# Substitutions in a minibinder against a DUF2513 protein

The target is a DUF2513 domain-containing protein from the Terrabacteria group, possibly one domain of it: MKRDLDIIIQVLKYIEEHNTATNTIVVELEEYETEEEKENVQYQVQLLREAGYIEAKATLSPYQFYVKTMTWKGHDFLDAARDQSVVEKAKDLVKRKGLEFSTLPIDIAKDYLVHTLKSMIGL

The starting design is a 65-residue minibinder: NLSAAAILAAYRTEINYRNARPELYEYRRLLAEQEQQGGDPEILAYLRDMIDVLEWIVEEAEAQQ

Computed backbone of the complex, before any changes:
């Protein structure tokens, strides 16, 4: 299983929408329906926990992550990645360099997103 | 009184903090019953995992006070 920044953005959006001050949730993305696809989604959640973007607890039977909260670091990344025009401009910039955004190291992807966002708001 | 089958049929994708301690007590009771009866290994594994999650939730909630 590989890191996939497009799935990661969807995971963070799901957590922002469904996680509250009083719950802990398992991420379920509707377009990922097979057992293999569900496992890959949970793998992206695992990577986010390891990177300090979320706080979560793992299970094995089944393989799942119970998400308690998104951290400040996770919010900063999602806020830069929320606007489709920001993401599209960042993807264009990365593609001009012969790379694919979805496979970038997450700190590099964030740098492109933040750069694009600053440019759009005149910083 | 929840059965192991009822717990598995009610697939858990959300846990509310307000119910975490009562649920932890119920999952511990069910695990003990299943162990005495020689219960299904998959049910035992699920119950142990859920106890770990619920303990984590309760401990985190108390640490924030």

The target site includes strand residues Asn23 to Ile25, Glu55 to Lys57, Thr59, Gln64, Tyr66 and Lys68, with neighboring loops. The binder's short strand and flanking residues form backbone hydrogen bonds with target Thr22, Thr24 and Val26, while its third helix lies across target Lys57, Thr59 and Tyr66.

All structures and outcomes here come from computer prediction, not from measurement. Each step is built on and compared with the current lead, initially the starting design.

## Step 1: Y46N and V53A

With Y46N and V53A together, computed binding drops sharply. In the binder's third helix, Tyr46 rests against target Pro62 and Val53 against target Tyr66. The variant cannot be placed reliably on the target. Both substitutions remove nonpolar surface, a plausible cost, but their effects cannot be separated.

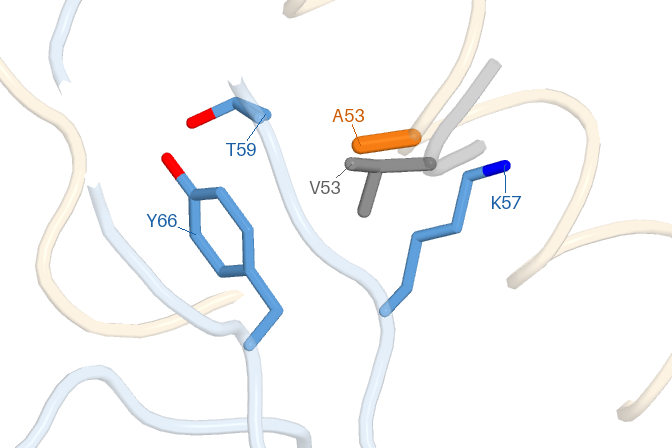
V53A near target Lys57, Thr59 and Tyr66, with the old side chain gray, the new one orange and target residues blue. Throughout, dashed lines are the polar contacts of just the one model drawn; some don't hold up in repeat predictions, and the text doesn't count them.

## Step 2: E14V

E14V leaves computed binding about level, so the current lead stays. Glu14, in the binder's strand, hydrogen-bonds to target Asn23 and touches target Ile25. Valine keeps only the Ile25 contact. The hydrogen bond may be worth little, or valine's preference for strands may offset its loss.

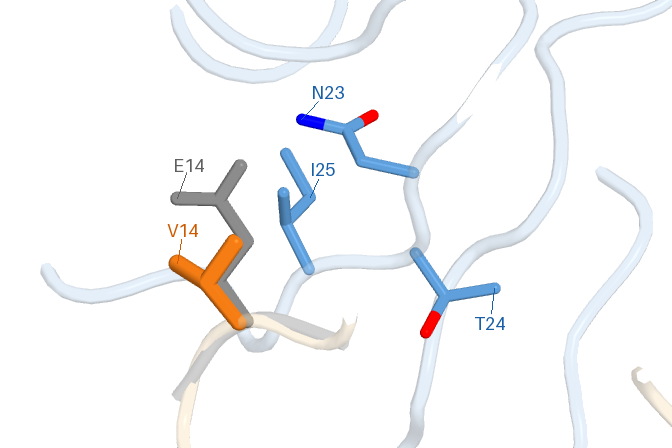
E14V beside target Asn23, Thr24 and Ile25.

## Step 3: E60D

The E60D variant is neither a better nor a poorer predicted binder, and is not kept. Glu60, in the binder's third helix, forms a salt bridge with target Lys68 but sits near the like charge of target Glu55. The shorter aspartate keeps the bridge and avoids that neighbor, with no evident benefit.

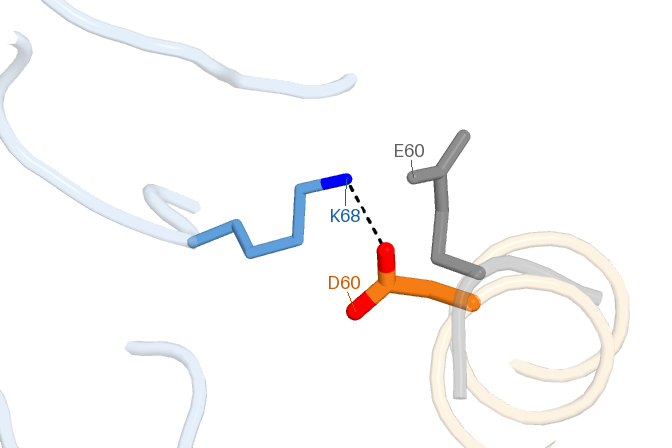
E60D with target Lys68.

## Step 4: M50L

M50L makes a poorer predicted binder. Met50, in the binder's third helix, lies against the ring of target Tyr66, which leucine only grazes. Methionine's longer, flexible chain probably reaches the ring more easily than a branched one. A new contact between binder Tyr17 and target Thr24 does not compensate.

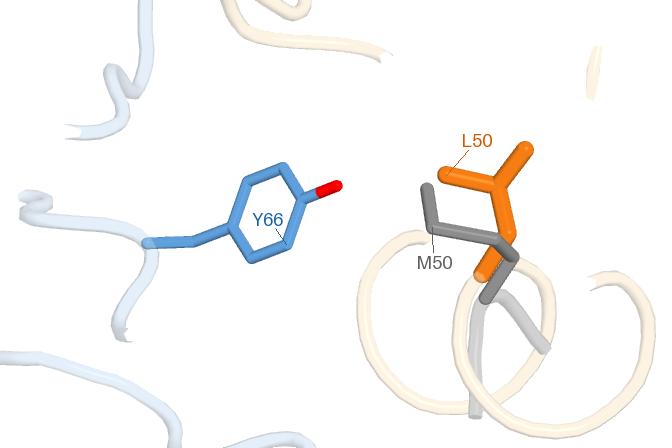
M50L with target Tyr66.

## Step 5: E60T

Computed binding holds steady with E60T, and the current lead is unchanged. The binder's threonine still touches target Lys68, but both the salt bridge and the unfavorable approach to target Glu55 disappear. Together with E60D, this suggests that the charge at binder position 60 matters little overall.

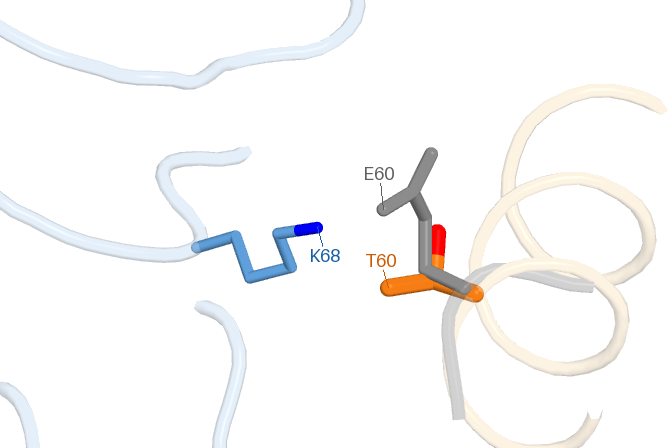
E60T with target Lys68.

## Step 6: T13Y and I15F

Combining T13Y and I15F lowers computed binding. At binder loop position 13, tyrosine keeps threonine's backbone hydrogen bond to target Val26 and its contact with Glu28, and adds packing against target Val26 and Gln64. In the binder's strand, Phe15 meets target Thr24 and Tyr66 as isoleucine does. These contacts do not explain the decline, and neither substitution can be singled out.

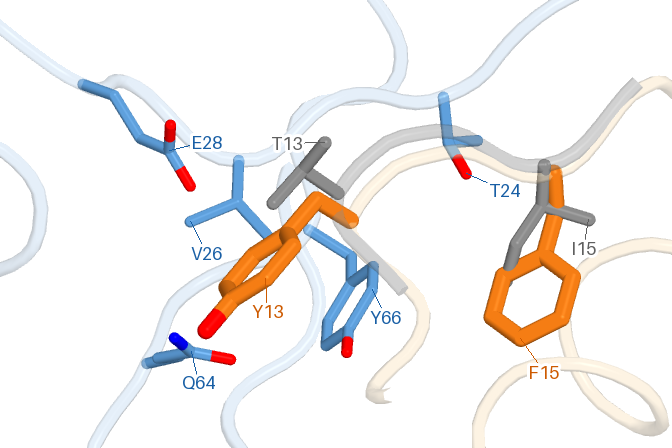
T13Y and I15F among target Thr24, Val26, Glu28, Gln64 and Tyr66.

## Step 7: I15R

I15R gives a far poorer predicted binder. Binder Ile15 pairs its backbone with target Thr24 and sets its side chain against target Tyr66. With arginine, the model finds no dependable binding arrangement. A long, charged side chain is probably ill suited to this nonpolar contact.

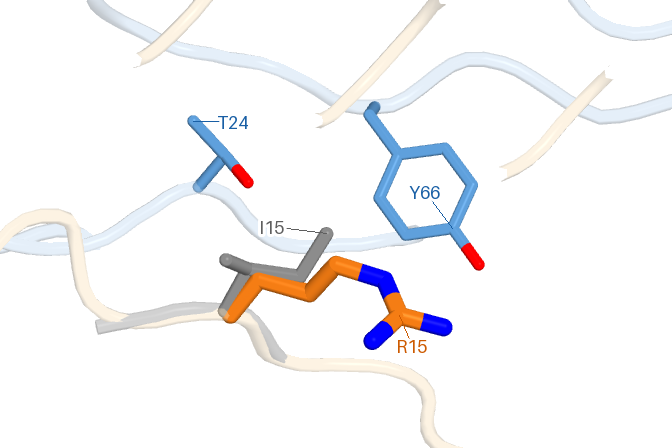
I15R near target Thr24 and Tyr66.

## Step 8: E14Q and Y46F

Computed binding goes down with E14Q and Y46F. Binder Gln14 still touches target Asn23 and Ile25 but loses glutamate's hydrogen bond. Binder Phe46, lacking tyrosine's hydroxyl, only brushes target Ser61 and Pro62, while binder Tyr17 gains contact with target Thr24. Since E14V loses the same hydrogen bond harmlessly, suspicion falls on Y46F, though it is not tested alone.

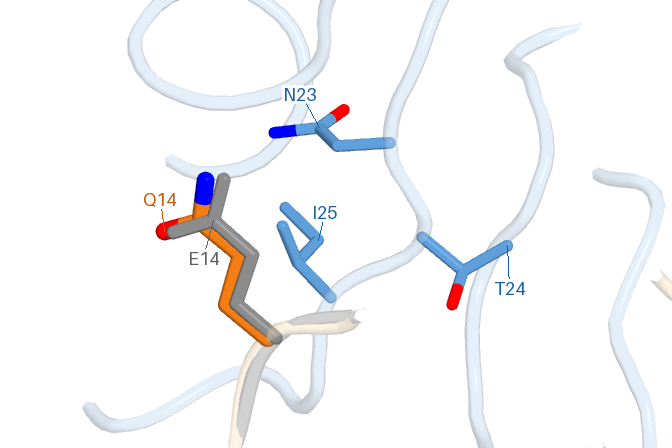
E14Q beside target Asn23, Thr24 and Ile25.

## Step 9: I57P

I57P sends computed binding steeply down. Binder Ile57 normally sits against target Thr24, and the proline variant has no trustworthy placement. Proline lacks the backbone NH that a helix needs, so it likely distorts the binder's third helix as well as removing isoleucine's packing.

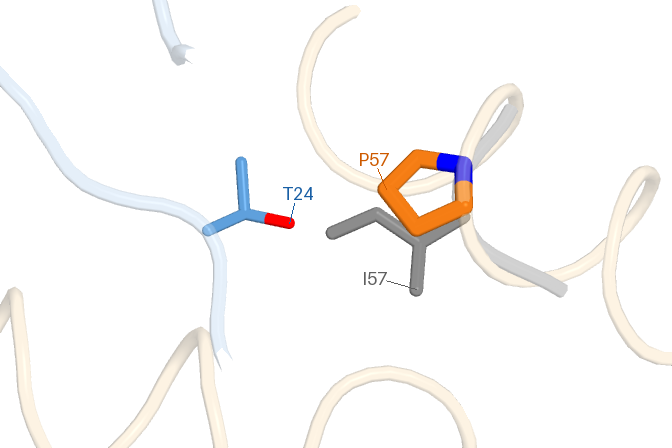
I57P laid onto the earlier design's pose, with target Thr24.

## Step 10: R18V

R18V is an essentially equal predicted binder and is not carried forward. At this position in the binder's second helix, neither arginine nor valine touches the target consistently. Nearby, binder Asn16 gains a hydrogen bond and packing with target Thr22, without changing the outcome.

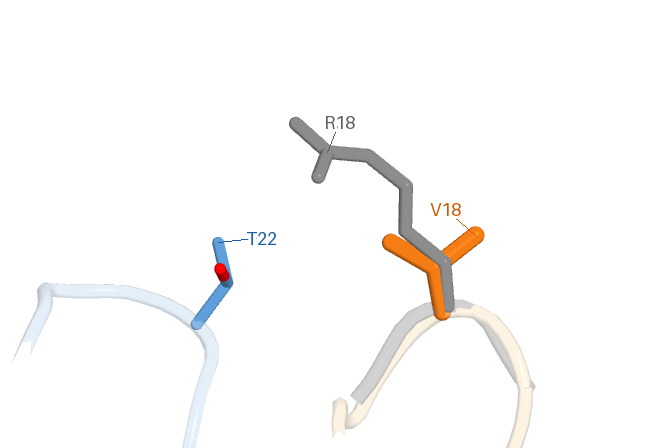
R18V near target Thr22.

## Step 11: Y17F and D49P

The pair Y17F and D49P yields a much poorer predicted binder. Binder Tyr17 makes a backbone hydrogen bond with target Thr22 and touches Asn23. Binder Asp49 lies against target Thr59 and hydrogen-bonds to the backbone of target Leu60 and Ser61. The variant's position on the target is uncertain. Proline within the third helix seems the likelier cause, but the pairing leaves that unproven.

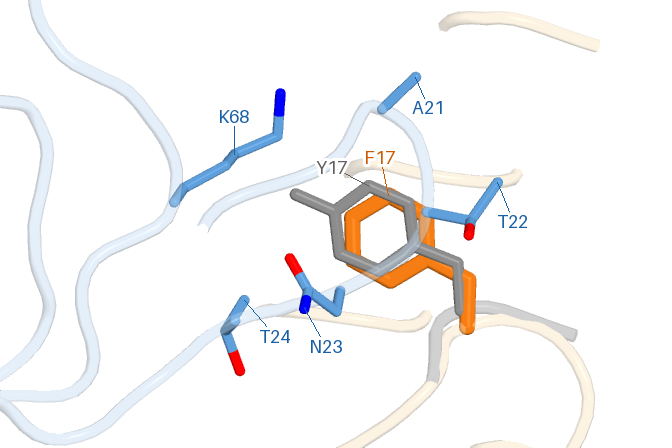
Y17F near target Ala21, Thr22, Asn23, Thr24 and Lys68.

## Step 12: D52W

Computed binding falls a long way with D52W. Asp52, in the binder's third helix, has only a glancing contact with target Lys57, yet tryptophan leaves the model without a credible complex. The large ring may crowd this edge of the site, and it removes a negative charge near the lysine.

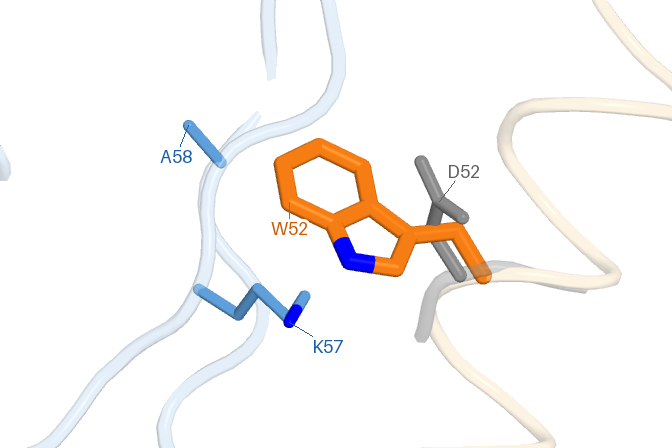
D52W near target Lys57 and Ala58.

## Step 13: Y17D

Y17D makes a better predicted binder and becomes the current lead. In the binder's second helix, aspartate keeps tyrosine's backbone hydrogen bond and packing with target Thr22, and trades packing against target Asn23 for a salt bridge to target Lys68. That charge pairing is a plausible source of the gain.

Other contacts shift too. Binder Ala9 meets target Pro62, binder Asn16 meets target Asn23, and binder Arg12 exchanges its backbone hydrogen bond to target Tyr66 for packing. Binder Thr13 loses its contacts with target Val26 and Glu28.

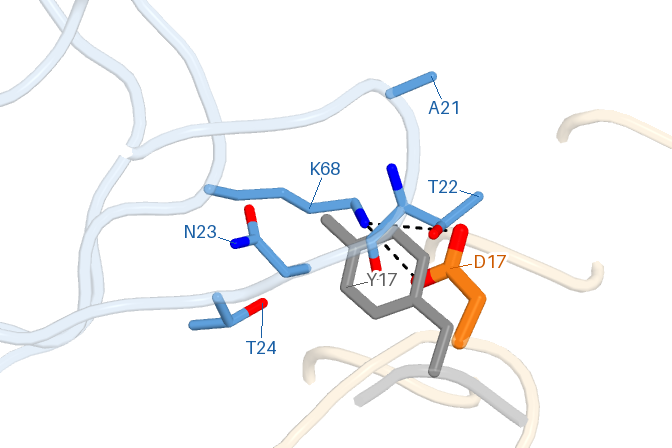
Y17D near target Ala21, Thr22, Asn23, Thr24 and Lys68.

## Step 14: D49E

Adding D49E to the new lead reduces computed binding greatly. The binder's glutamate retains aspartate's contact with target Thr59 and hydrogen bonds to the Leu60 and Ser61 backbone, and adds packing against Leu60. Binder Tyr46 settles against target Pro62, but binder Ile15 loses target Tyr66. The longer side chain may displace the binder, although the contacts hardly explain so large a drop.

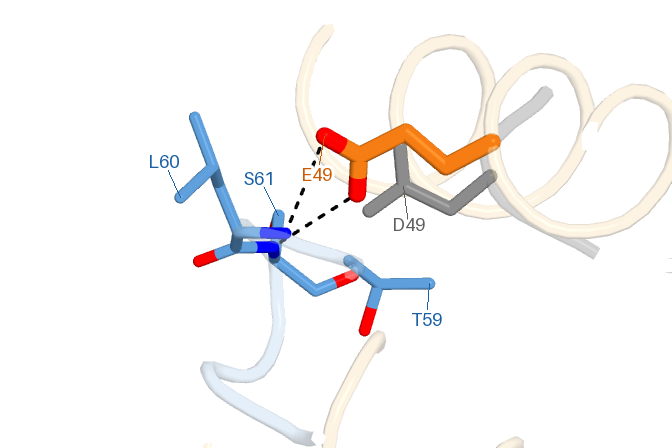
D49E with target Thr59, Leu60 and Ser61.

## Step 15: D52Y

D52Y is a far poorer predicted binder. In the current lead, binder Asp52 forms a salt bridge with target Lys57, whereas the tyrosine variant cannot be docked with confidence. As with tryptophan, the cause could be added bulk, lost charge or both.

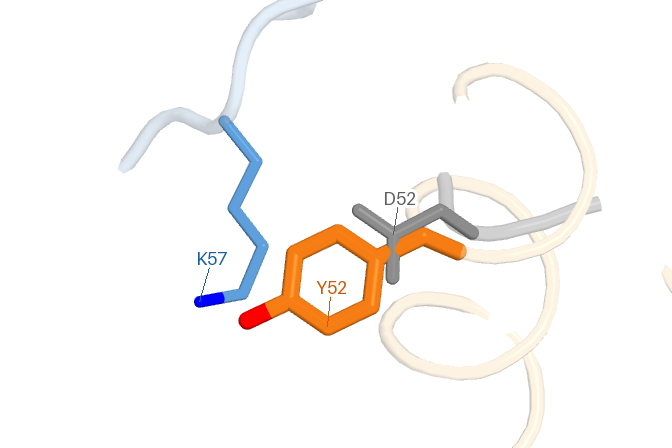
D52Y near target Lys57.

## Step 16: R12Y

With R12Y, computed binding goes down heavily. Arg12, in the loop before the binder's strand, leans against target Tyr66 in the current lead. No reliable complex emerges for the variant. A rigid ring may fit where the flexible arginine sits less well, but the contacts offer no firm explanation.

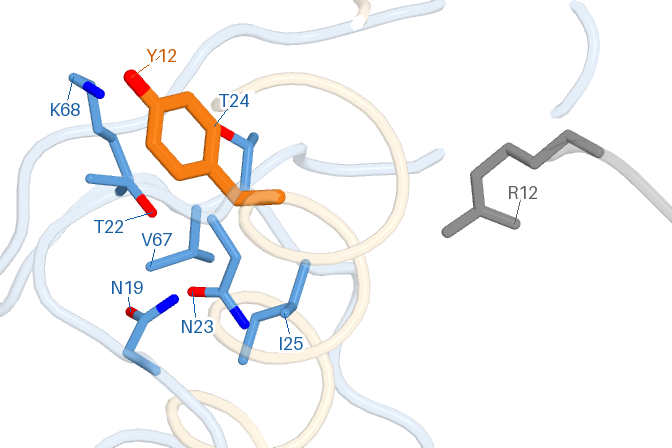
R12Y laid onto the earlier design's pose, with target residues including Thr22, Thr24, Val67 and Lys68.

## Step 17: Y11N and Y46H

Computed binding goes up with Y11N and Y46H, and both join Y17D in the current lead. Tyr11, in the binder's loop, has no consistent target contact, whereas asparagine touches target Pro62 and hydrogen-bonds to target Gln64. Binder Tyr46 only skims target Ser61 and Pro62 in the preceding lead, whereas histidine hydrogen-bonds to the Ser61 backbone.

Binder Arg12 and Thr13 also regain their backbone hydrogen bonds to target Tyr66 and Val26, while the packing that binder Ala9, Arg12 and Asn16 acquire with Y17D is lost. Smaller polar side chains appear to suit this target loop, but the credit belongs to the pair.

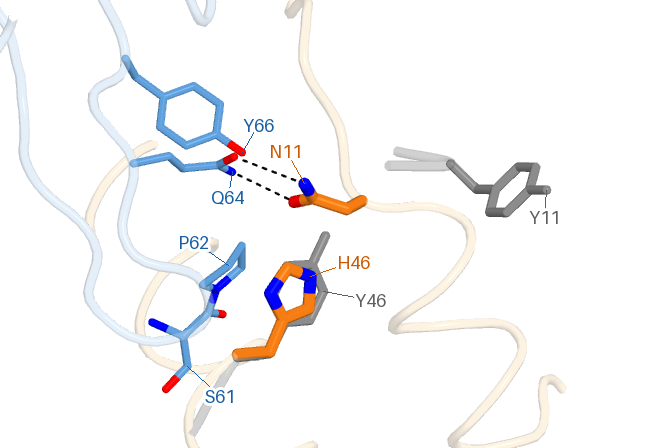
Y11N and Y46H, with the old binder laid onto the new pose, near target Ser61, Pro62, Gln64 and Tyr66.

## Step 18: I15L and I57A

I15L with I57A produces a much poorer predicted binder, so neither is kept. Binder Leu15 preserves isoleucine's contacts with target Thr24 and Tyr66, but binder Ala57 scarcely reaches Thr24. Binder Asn11 loses target Pro62, and binder Asp17 loses target Asn23 and a hydrogen bond to the Thr24 backbone. New packing by binder Asn16, Val53 and Trp56 does not compensate. A gap left by alanine could explain this, though leucine may contribute.

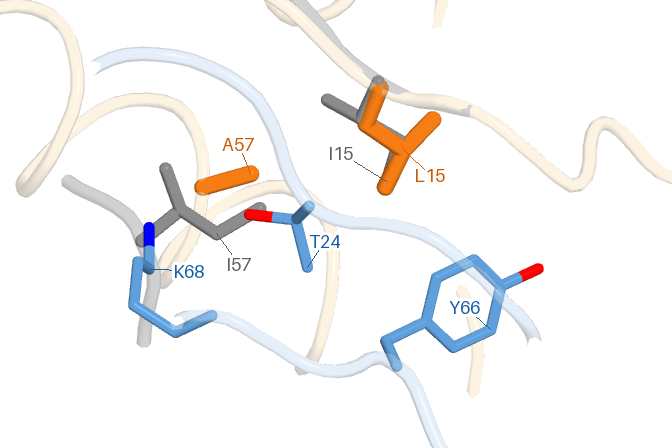
I15L and I57A near target Thr24, Tyr66 and Lys68.

## The final design

The best design carries Y11N, Y17D and Y46H. It is a far better predicted binder than the start, with a confidently modelled interface.

Its sequence is: NLSAAAILAANRTEINDRNARPELYEYRRLLAEQEQQGGDPEILAHLRDMIDVLEWIVEEAEAQQ

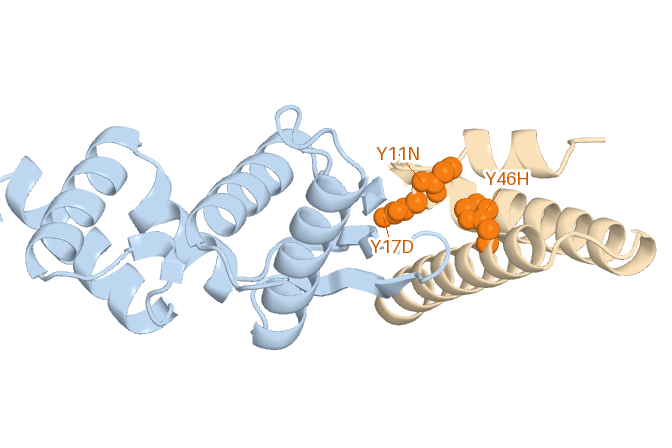
The whole final complex, with the target pale blue, the binder pale orange and the side chains of Y11N, Y17D and Y46H as orange spheres.

## What this target wants from a binder

The predictions favor backbone pairing with target Thr22, Thr24 and Val26, supported by a nonpolar core. Binder Ile15, Met50 and Val53 cover target Tyr66, and binder Ile57 meets target Thr24. Every variant altering these residues fares worse, although several carry a second substitution. Binder Trp56 spans target Glu55 to Lys57 and Lys68, but is never varied.

Around that core, the predictions favor short acidic side chains: binder Asp17 for target Lys68 and Thr24, binder Asp52 for target Lys57, and binder Asp49 for the backbone of target Leu60 and Ser61, where even glutamate is costly. Binder Asn11 and His46, favored as a pair, offer hydrogen bonds to target Gln64 and Ser61.

Binder positions 14, 18 and 60 tolerate the single substitutions tried, without gain. The predictions argue against proline in the third helix, aromatic rings at binder positions 12 and 52, arginine at 15 and leucine at 50.